Side-chain changes in a nanobody directed at a lactococcal LanC family protein

The target was a lanthionine synthetase LanC family protein from Lactococcus, or possibly one domain of it: MFLLTYNFEKYEKQIIKIANGMDVKFSKSMDFEKGLSGIAYFLLMVYQKTGNKKYLSWADEQLRTCKLFIKNKKLYNFYTKSYEEGFLKGYEGYKFIKELRRKL

The starting nanobody, numbered sequentially along its chain, was: QVQLAESGGGLVQPGGSLRLSCSASGGSSDPPYTGWYRQAPGKQRELVASILTPPLPLTNYADSVKGRFTISRDNVEKRVYLEMNNLKPEDTAVYYCNAATIAGEYWGQGTQVTVSS

This is the structural model for those sequences.
């Protein structure tokens, strides 16, 4: 995450190689810290730097998958085995990444 | 690790204004996510406003504070502010700063905001 924000120009080829491996349909979790919300955020950042719309499409599918695990503004976290609200482990992370997508 | 310090709370009359500040120190002192939460006596802690900065600043507000509160980030001072205008008695609560990095989630100790005649 931090390498993308500070160092895309320096590490472009490595970042793109990683991004091209992240057409992930399912993950062990849906959260920002360890799951699909975080992967989607990474792909949206690469889209913004490259303009390649495949990353946008992959992130859209991942966010749709995350939505299936949301109830009452909480996101199920497969590692904590509970519904979580916060940014890293729960709903707040998903909500911000969905809002980022909407503005792109 | 990251330590958060809140300031700017106090007593104010209805319709008044306050500005809360949250600063981070220790670790990497530049968390990308900062949220302001509040907890009134006998109520659950609730999100008030939050900000995520890279790649562009994105903000989120509770419906009860939209149009009255503004969250912002000063990248030079490394501070996050909550500007609270047109305060109402129901805004009375302890306000907590929350920050998230890849290393974890951190909370401040809270600052009291009291809106009363």
């Amino acid at each position: 995450m931090f390498l993308l924000t500070y160092n895309f120009e320096k590490y472009e080829k490595q970042i793109i190689k990683i991004a091209n491996g992240m057409d992930v349909k399912f993950s062990k979790s849906m959260d920002f810290e360890k799951g699909l919300s975080g992967i989607a955020y990474f792909l949206l950042m690469v889209y913004q730097k490259t303009g390649n719309k495949k990353y946008l499409s992959w992130a859209d599918e991942q966010l749709r998958t995350c939505k299936l695990f949301i109830k009452n503004k909480k996101l199920y976290n497969f590692y904590t085995k509970s519904y979580e609200e916060g940014f890293l482990k729960g709903y707040e992370g998903y909500k911000f990444i969905k809002e980022l997508r909407r503005k792109l | 690790q990251v330590q958060l310090a809140e300031s700017g709370g106090g007593l104010v009359q209805p319709g008044g204004s306050l500005r809360l500040s949250c600063s981070a120190s220790g670790g990497s002192s530049d968390p990308p996510y900062t949220g302001w939460y509040r907890q009134a006596p006998g109520k659950q802690r609730e999100l008030v406003a939050s900000i995520l900065t890279p790649p562009l600043p994105l903000t989120n507000y509770a419906d009860s504070v939209k149009g009255r509160f503004t969250i912002s980030r000063d990248n030079v001072e490394k501070r996050v502010y909550l500007e609270m205008n047109n305060l109402k008695p129901e805004d009375t609560a302890v306000y907590y700063c929350n920050a998230a990095t890849i290393a974890g989630e951190y909370w401040g100790q809270g600052t009291q905001v009291t809106v009363s005649s």

None of these binders was made or assayed, and all structures and binding effects are computed predictions.

The first variant, p.Asp30Ser + p.Pro32Ile + p.Ile102Val, was expected to be a weaker binder than the starting sequence. Pro32 in CDR1 and Ile102 in CDR3 had both rested against target Phe2, while Asp30 only grazed target Tyr6. Shortening residue 102 may have loosened the cover over Phe2, but no reliable pose emerged to show this.

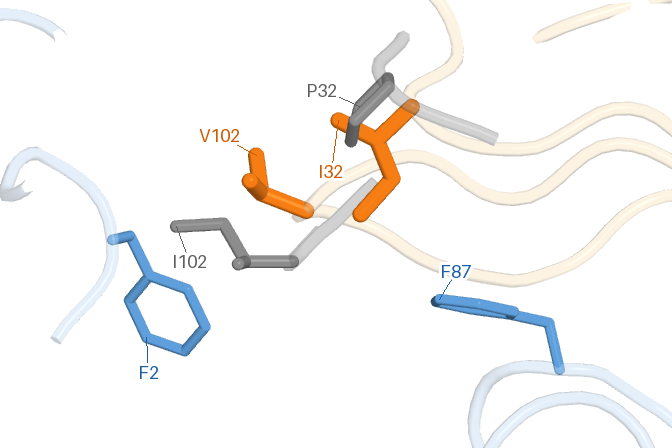
Mutations p.Ile102Val and p.Pro32Ile beside target Phe2 and Phe87, with old side chains gray, new ones orange and target residues blue. Each close-up shows one of several predicted models, with close polar atoms joined by dashes; only those that persist from model to model count as bonds in the text.

With p.Leu52His, computed binding went down sharply. This CDR2 leucine had lain against target Phe87 and Phe96. The variant could not be placed with confidence, but a polar imidazole was probably a poor substitute for an aliphatic side chain between these aromatic rings.

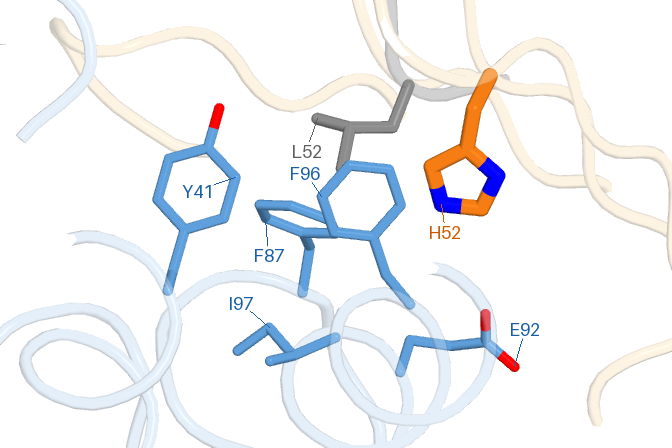
Mutation p.Leu52His with target Tyr41, Phe87, Glu92, Phe96 and Ile97.

The combination p.Pro32Ile + p.Thr53Ser + p.Ile102Val was predicted to impair binding. Thr53 in CDR2 had made no lasting contact with the target, and the variant's pose was uncertain. Suspicion fell on the pair of mutations beside target Phe2, shared with the first variant, although neither could be blamed individually.

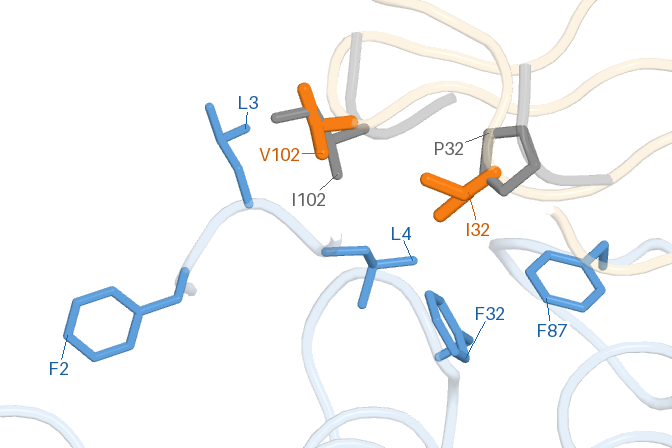
Mutations p.Pro32Ile and p.Ile102Val near target Phe2, Leu3, Phe32 and Phe87.

A large predicted loss followed p.Tyr33Ile + p.Leu56Arg + p.Thr59Asp. Tyr33 in CDR1 had packed against target Phe87, Glu92 and Phe96 and hydrogen-bonded to Glu92, whereas CDR2 residues Leu56 and Thr59 made only glancing contacts. No dependable pose was obtained. Removing both the ring and the hydroxyl of Tyr33 was a plausible cause, though the new charges may have contributed.

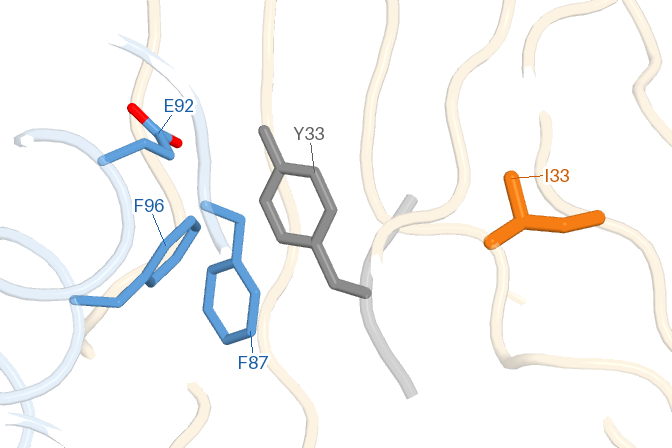
Mutation p.Tyr33Ile, overlaid on the parent pose, with target Phe87, Glu92 and Phe96.

The variant p.Ser50Leu + p.Thr101Ile + p.Ile102Tyr was expected to be a much weaker binder. Ser50 in CDR2 had hydrogen-bonded to target Glu92 while touching Phe96, and leucine could not supply that bond. In CDR3, Thr101 had merely brushed target Leu88, and tyrosine added bulk where Ile102 met target Phe2. The new contacts remained unresolved.

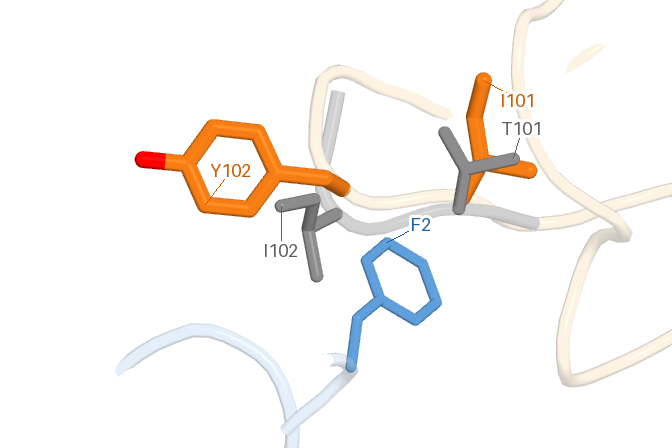
Mutations p.Ile102Tyr and p.Thr101Ile, overlaid on the parent pose, near target Phe2.

On its own, p.Ser50Ile was predicted to be severely damaging. Although no convincing pose resulted, this variant isolated position 50. A branched hydrocarbon would leave target Glu92 without the serine hydroxyl and might crowd target Phe96.

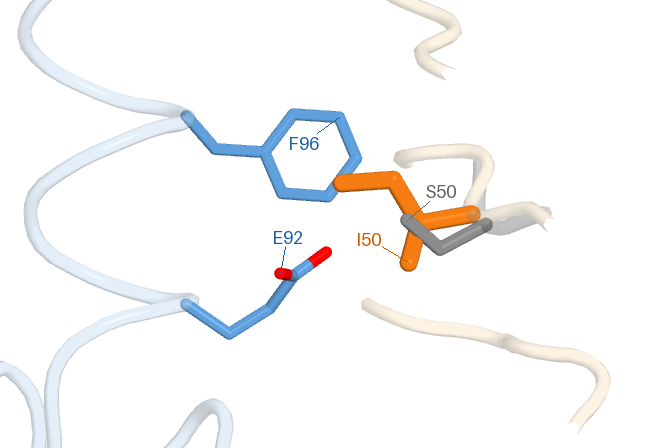
Mutation p.Ser50Ile, overlaid on the parent pose, with target Glu92 and Phe96.

Computed binding fell steeply with p.Pro32Leu + p.Ser50Asn + p.Pro55Arg. Pro55 in CDR2 had sat against target Met45, Gln48 and Leu100, a largely nonpolar patch unlikely to suit arginine. Asparagine kept position 50 polar but enlarged it, and leucine replaced the proline beside target Phe2. The pose was ill defined and the effects inseparable.

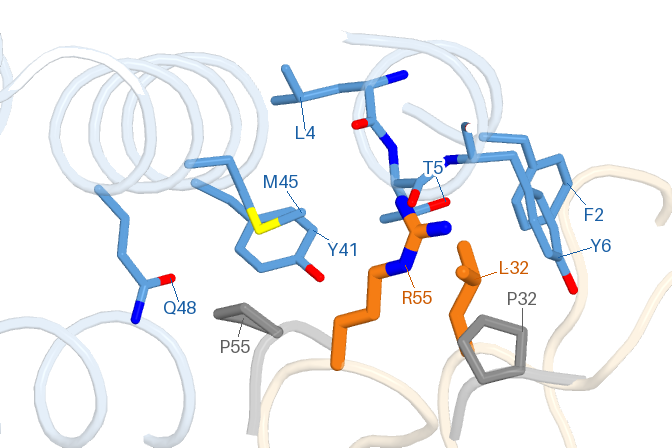
Mutations p.Pro55Arg and p.Pro32Leu, overlaid on the parent pose, near target Phe2, Tyr6, Tyr41, Met45 and Gln48.

The variant p.Ser28Thr + p.Ala100Val + p.Ile102Gln was predicted to improve binding and became the parent sequence. In CDR3, Val100 kept alanine's contacts with target Phe87 and Leu88 while offering more nonpolar surface. Residue 102 moved from target Phe2 to Leu3, where glutamine both packed and hydrogen-bonded to the backbone, and binder Leu52 gained contact with Phe2. Residue 28 in CDR1 had no steady contact before or after, so the CDR3 mutations were the likelier contributors.

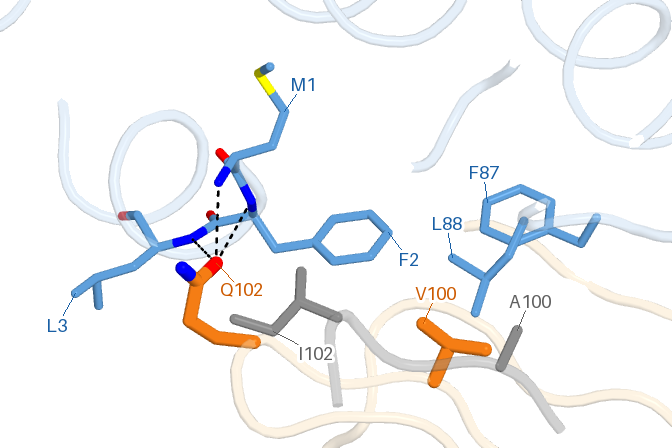
Mutations p.Ala100Val and p.Ile102Gln with target Met1, Phe2, Leu3, Phe87 and Leu88.

Against this parent, p.Pro32Val + p.Val100Ala gave a large predicted loss. Pro32 had contacted target Phe2 and Tyr6, and Val100 target Phe87 and Leu88. Returning to alanine may have thinned that packing, but the uncertain pose and the accompanying CDR1 mutation left the cause open.

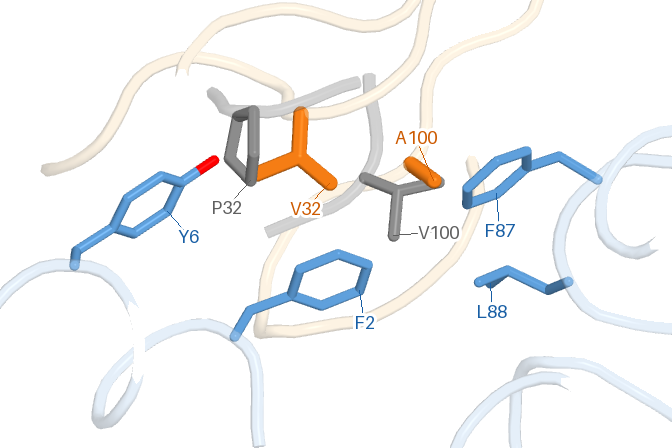
Mutations p.Val100Ala and p.Pro32Val with target Phe2, Tyr6, Phe87 and Leu88.

The pair p.Pro54Ser + p.Glu105Lys was predicted to impair binding greatly. Pro54 in CDR2 had packed against target Tyr6 and Met45, with its backbone hydrogen-bonded to target Tyr41, and serine may have relaxed the loop presenting that bond. Lysine reversed the charge of a CDR3 residue that had touched target Leu88. No trustworthy pose distinguished these explanations.

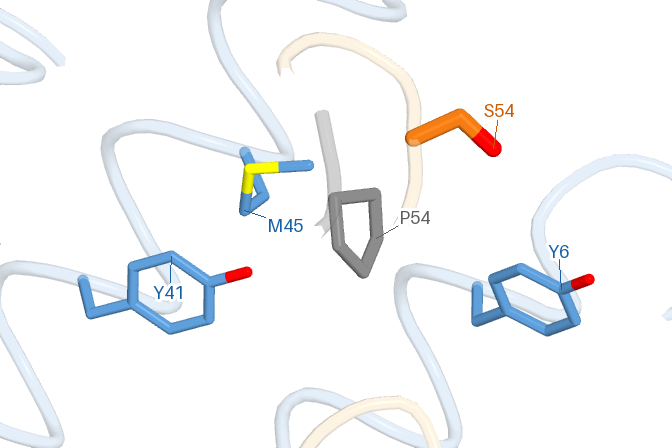
Mutation p.Pro54Ser with target Tyr6, Tyr41 and Met45.

For p.Asp30Ser + p.Tyr33Phe + p.Leu58Trp, computed binding went far down and no pose was settled. Asp30 had been marginal, but phenylalanine removed the Tyr33 hydroxyl available to target Glu92. Tryptophan also put a much larger group where CDR2 Leu58 had fitted against target Phe96, Leu100 and Lys103. Either change could have been costly.

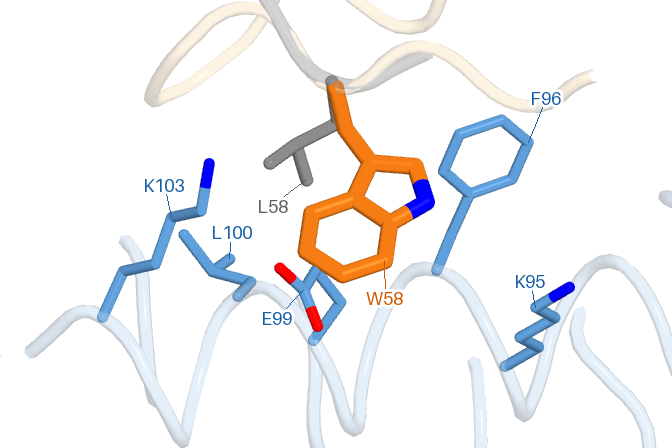
Mutation p.Leu58Trp, overlaid on the parent pose, with target Lys95, Phe96, Glu99, Leu100 and Lys103.

The single mutation p.Leu58Tyr was expected to yield a far weaker binder. Its contacts could not be established, but the result suggested that the helical surface formed by target Phe96, Leu100 and Lys103 accommodated leucine better than a long, flat ring.

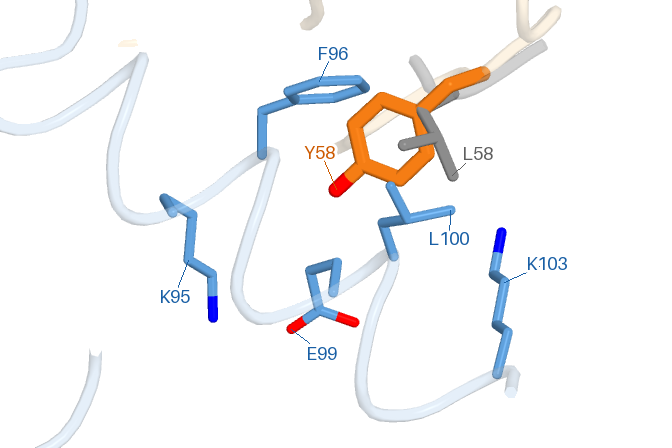
Mutation p.Leu58Tyr with target Lys95, Phe96, Glu99, Leu100 and Lys103.

Next, p.Pro32Phe + p.Leu58Phe was predicted to be highly damaging, with no credible pose. The ring at 58 lacked a hydroxyl, which was consistent with shape being the difficulty there. However, a second ring in place of Pro32 might equally have crowded target Phe2 and Tyr6.

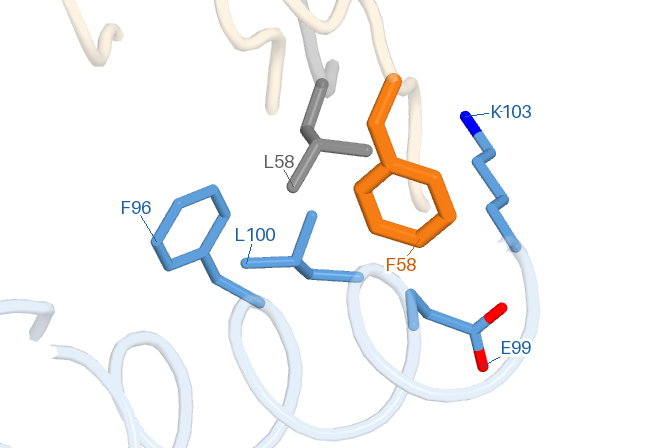
Mutation p.Leu58Phe with target Phe96, Glu99, Leu100 and Lys103.

With p.Pro57Val + p.Glu105Ser, computed binding went up, and both mutations entered the parent sequence. Neither residue at CDR2 position 57 held a contact with the target, and Ser105 only skimmed target Leu88, against which glutamate had packed. Elsewhere, binder Leu56 settled onto target Leu100 and Lys103, while Leu52 lost target Phe2. Removing the proline may have let the loop adjust, but the contacts at the mutated sites did not explain the gain.

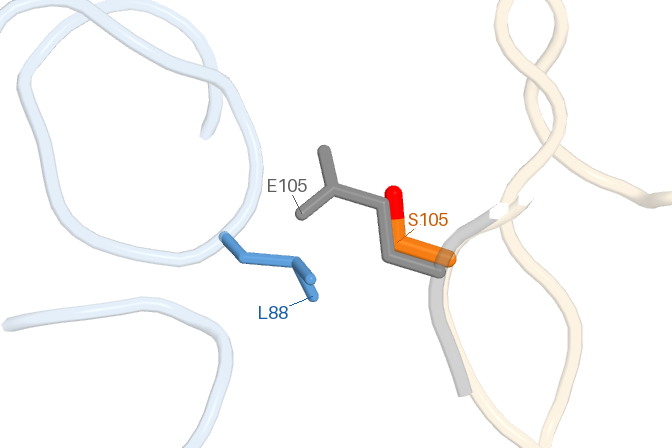
Mutation p.Glu105Ser beside target Leu88.

A substantial predicted loss accompanied p.Tyr33Glu + p.Val100Phe. Glutamate replaced the tyrosine bonded to target Glu92, potentially bringing like charges together and uncovering target Phe87 and Phe96. Phenylalanine may have overfilled valine's place beside target Phe87 and Leu88. Without a firm pose, both remained inferences.

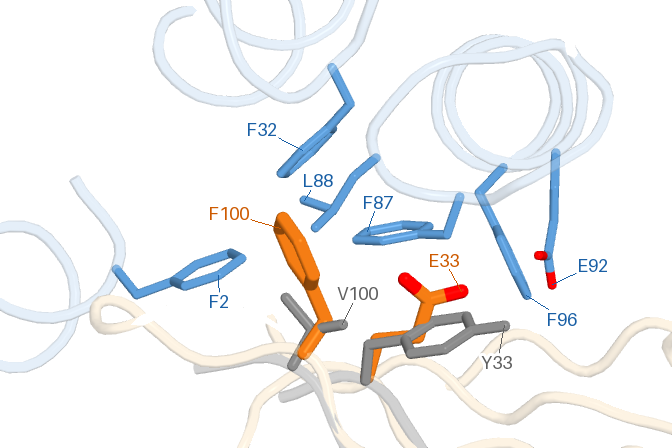
Mutations p.Tyr33Glu and p.Val100Phe, overlaid on the parent pose, near target Phe87, Leu88, Glu92 and Phe96.

The variant p.Ser29Gly + p.Leu58Gly was expected to be a far weaker binder. Ser29 in CDR1 had scarcely reached target Tyr6, whereas Leu58 had packed against target Phe96, Glu99, Leu100 and Lys103. Neither glycine kept a stable contact, and the nanobody shifted. Binder Tyr33 and Ser50 left target Phe96, and Leu52 left target Phe87. Framework Tyr37 now met target Gly86, and framework Leu47 packed against target Glu85 and bonded to it through its backbone, evidently without compensating. Leu58 thus appeared to help anchor the original orientation.

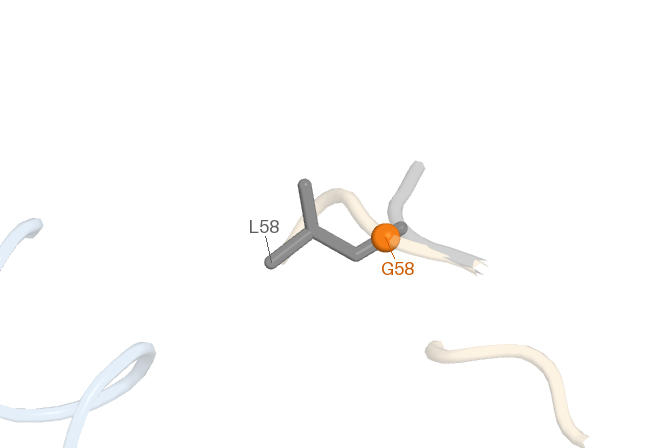
The site of p.Leu58Gly, with the parent binder overlaid on the variant's pose and no target residue near enough to be drawn.

Introduced alone, p.Pro32Ile was predicted to be advantageous and was retained. Proline had touched only target Phe2 in this parent, whereas isoleucine also reached target Phe32 and Phe87, apparently filling more of that aromatic cluster. The earlier predicted losses involving this mutation may therefore have reflected its companions, notably p.Ile102Val, or the different parent sequence.

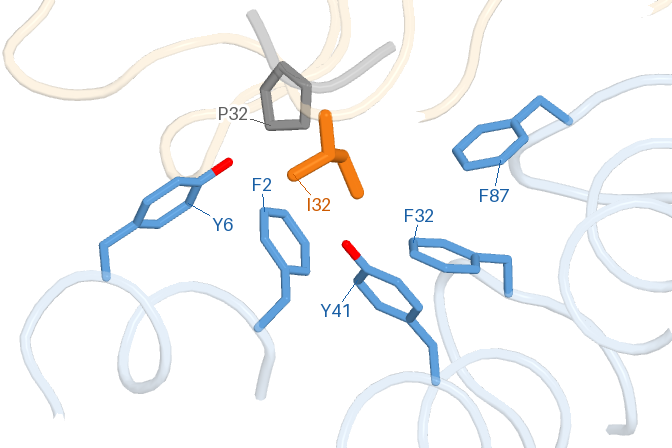
Mutation p.Pro32Ile with target Phe2, Tyr6, Phe32, Tyr41 and Phe87.

The best design carried p.Ser28Thr + p.Pro32Ile + p.Pro57Val + p.Ala100Val + p.Ile102Gln + p.Glu105Ser. It had a confidently modelled interface and was expected to be a much stronger binder than the starting nanobody.

Its sequence was: QVQLAESGGGLVQPGGSLRLSCSASGGTSDPIYTGWYRQAPGKQRELVASILTPPLVLTNYADSVKGRFTISRDNVEKRVYLEMNNLKPEDTAVYYCNAVTQAGSYWGQGTQVTVSS

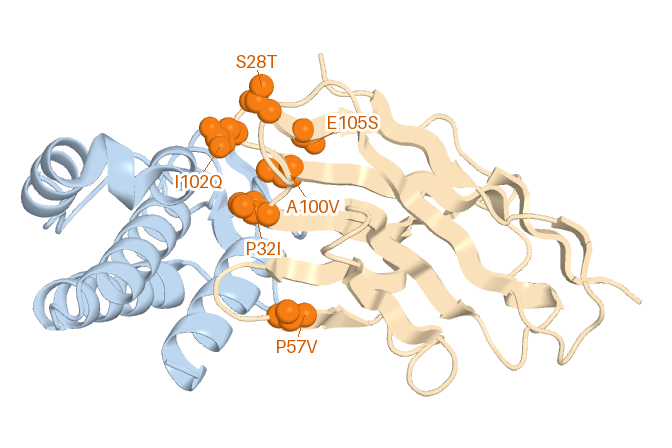
The final complex, with the target pale blue, the binder pale orange and side chains differing from the start shown as orange spheres.

Overall, the predictions favored medium-sized aliphatic side chains against the target's aromatic and nonpolar surface. These were Ile32 against target Phe2, Phe32 and Phe87, Leu52 against Phe87 and Phe96, Val100 against Phe87 and Leu88, and Leu56 and Leu58 along the helix bearing Leu100 and Lys103. Binder Pro54 and Pro55 remained beside target Tyr41 and Met45, respectively. Polar groups were favored where they had partners, with binder Tyr33, Ser50 and framework Asn60 hydrogen-bonding to target Glu92, and Asn60 also to Lys95. Binder Gln102 finally packed against target Phe2, Leu3 and Tyr6, without its earlier hydrogen bond. The clearest changes to avoid, each tested alone, were isoleucine at 50, histidine at 52 and tyrosine at 58. Combined variants also argued, less directly, against replacing Tyr33, Pro54 or Pro55, enlarging Ser50, or exchanging Leu58 for glycine or other aromatic residues.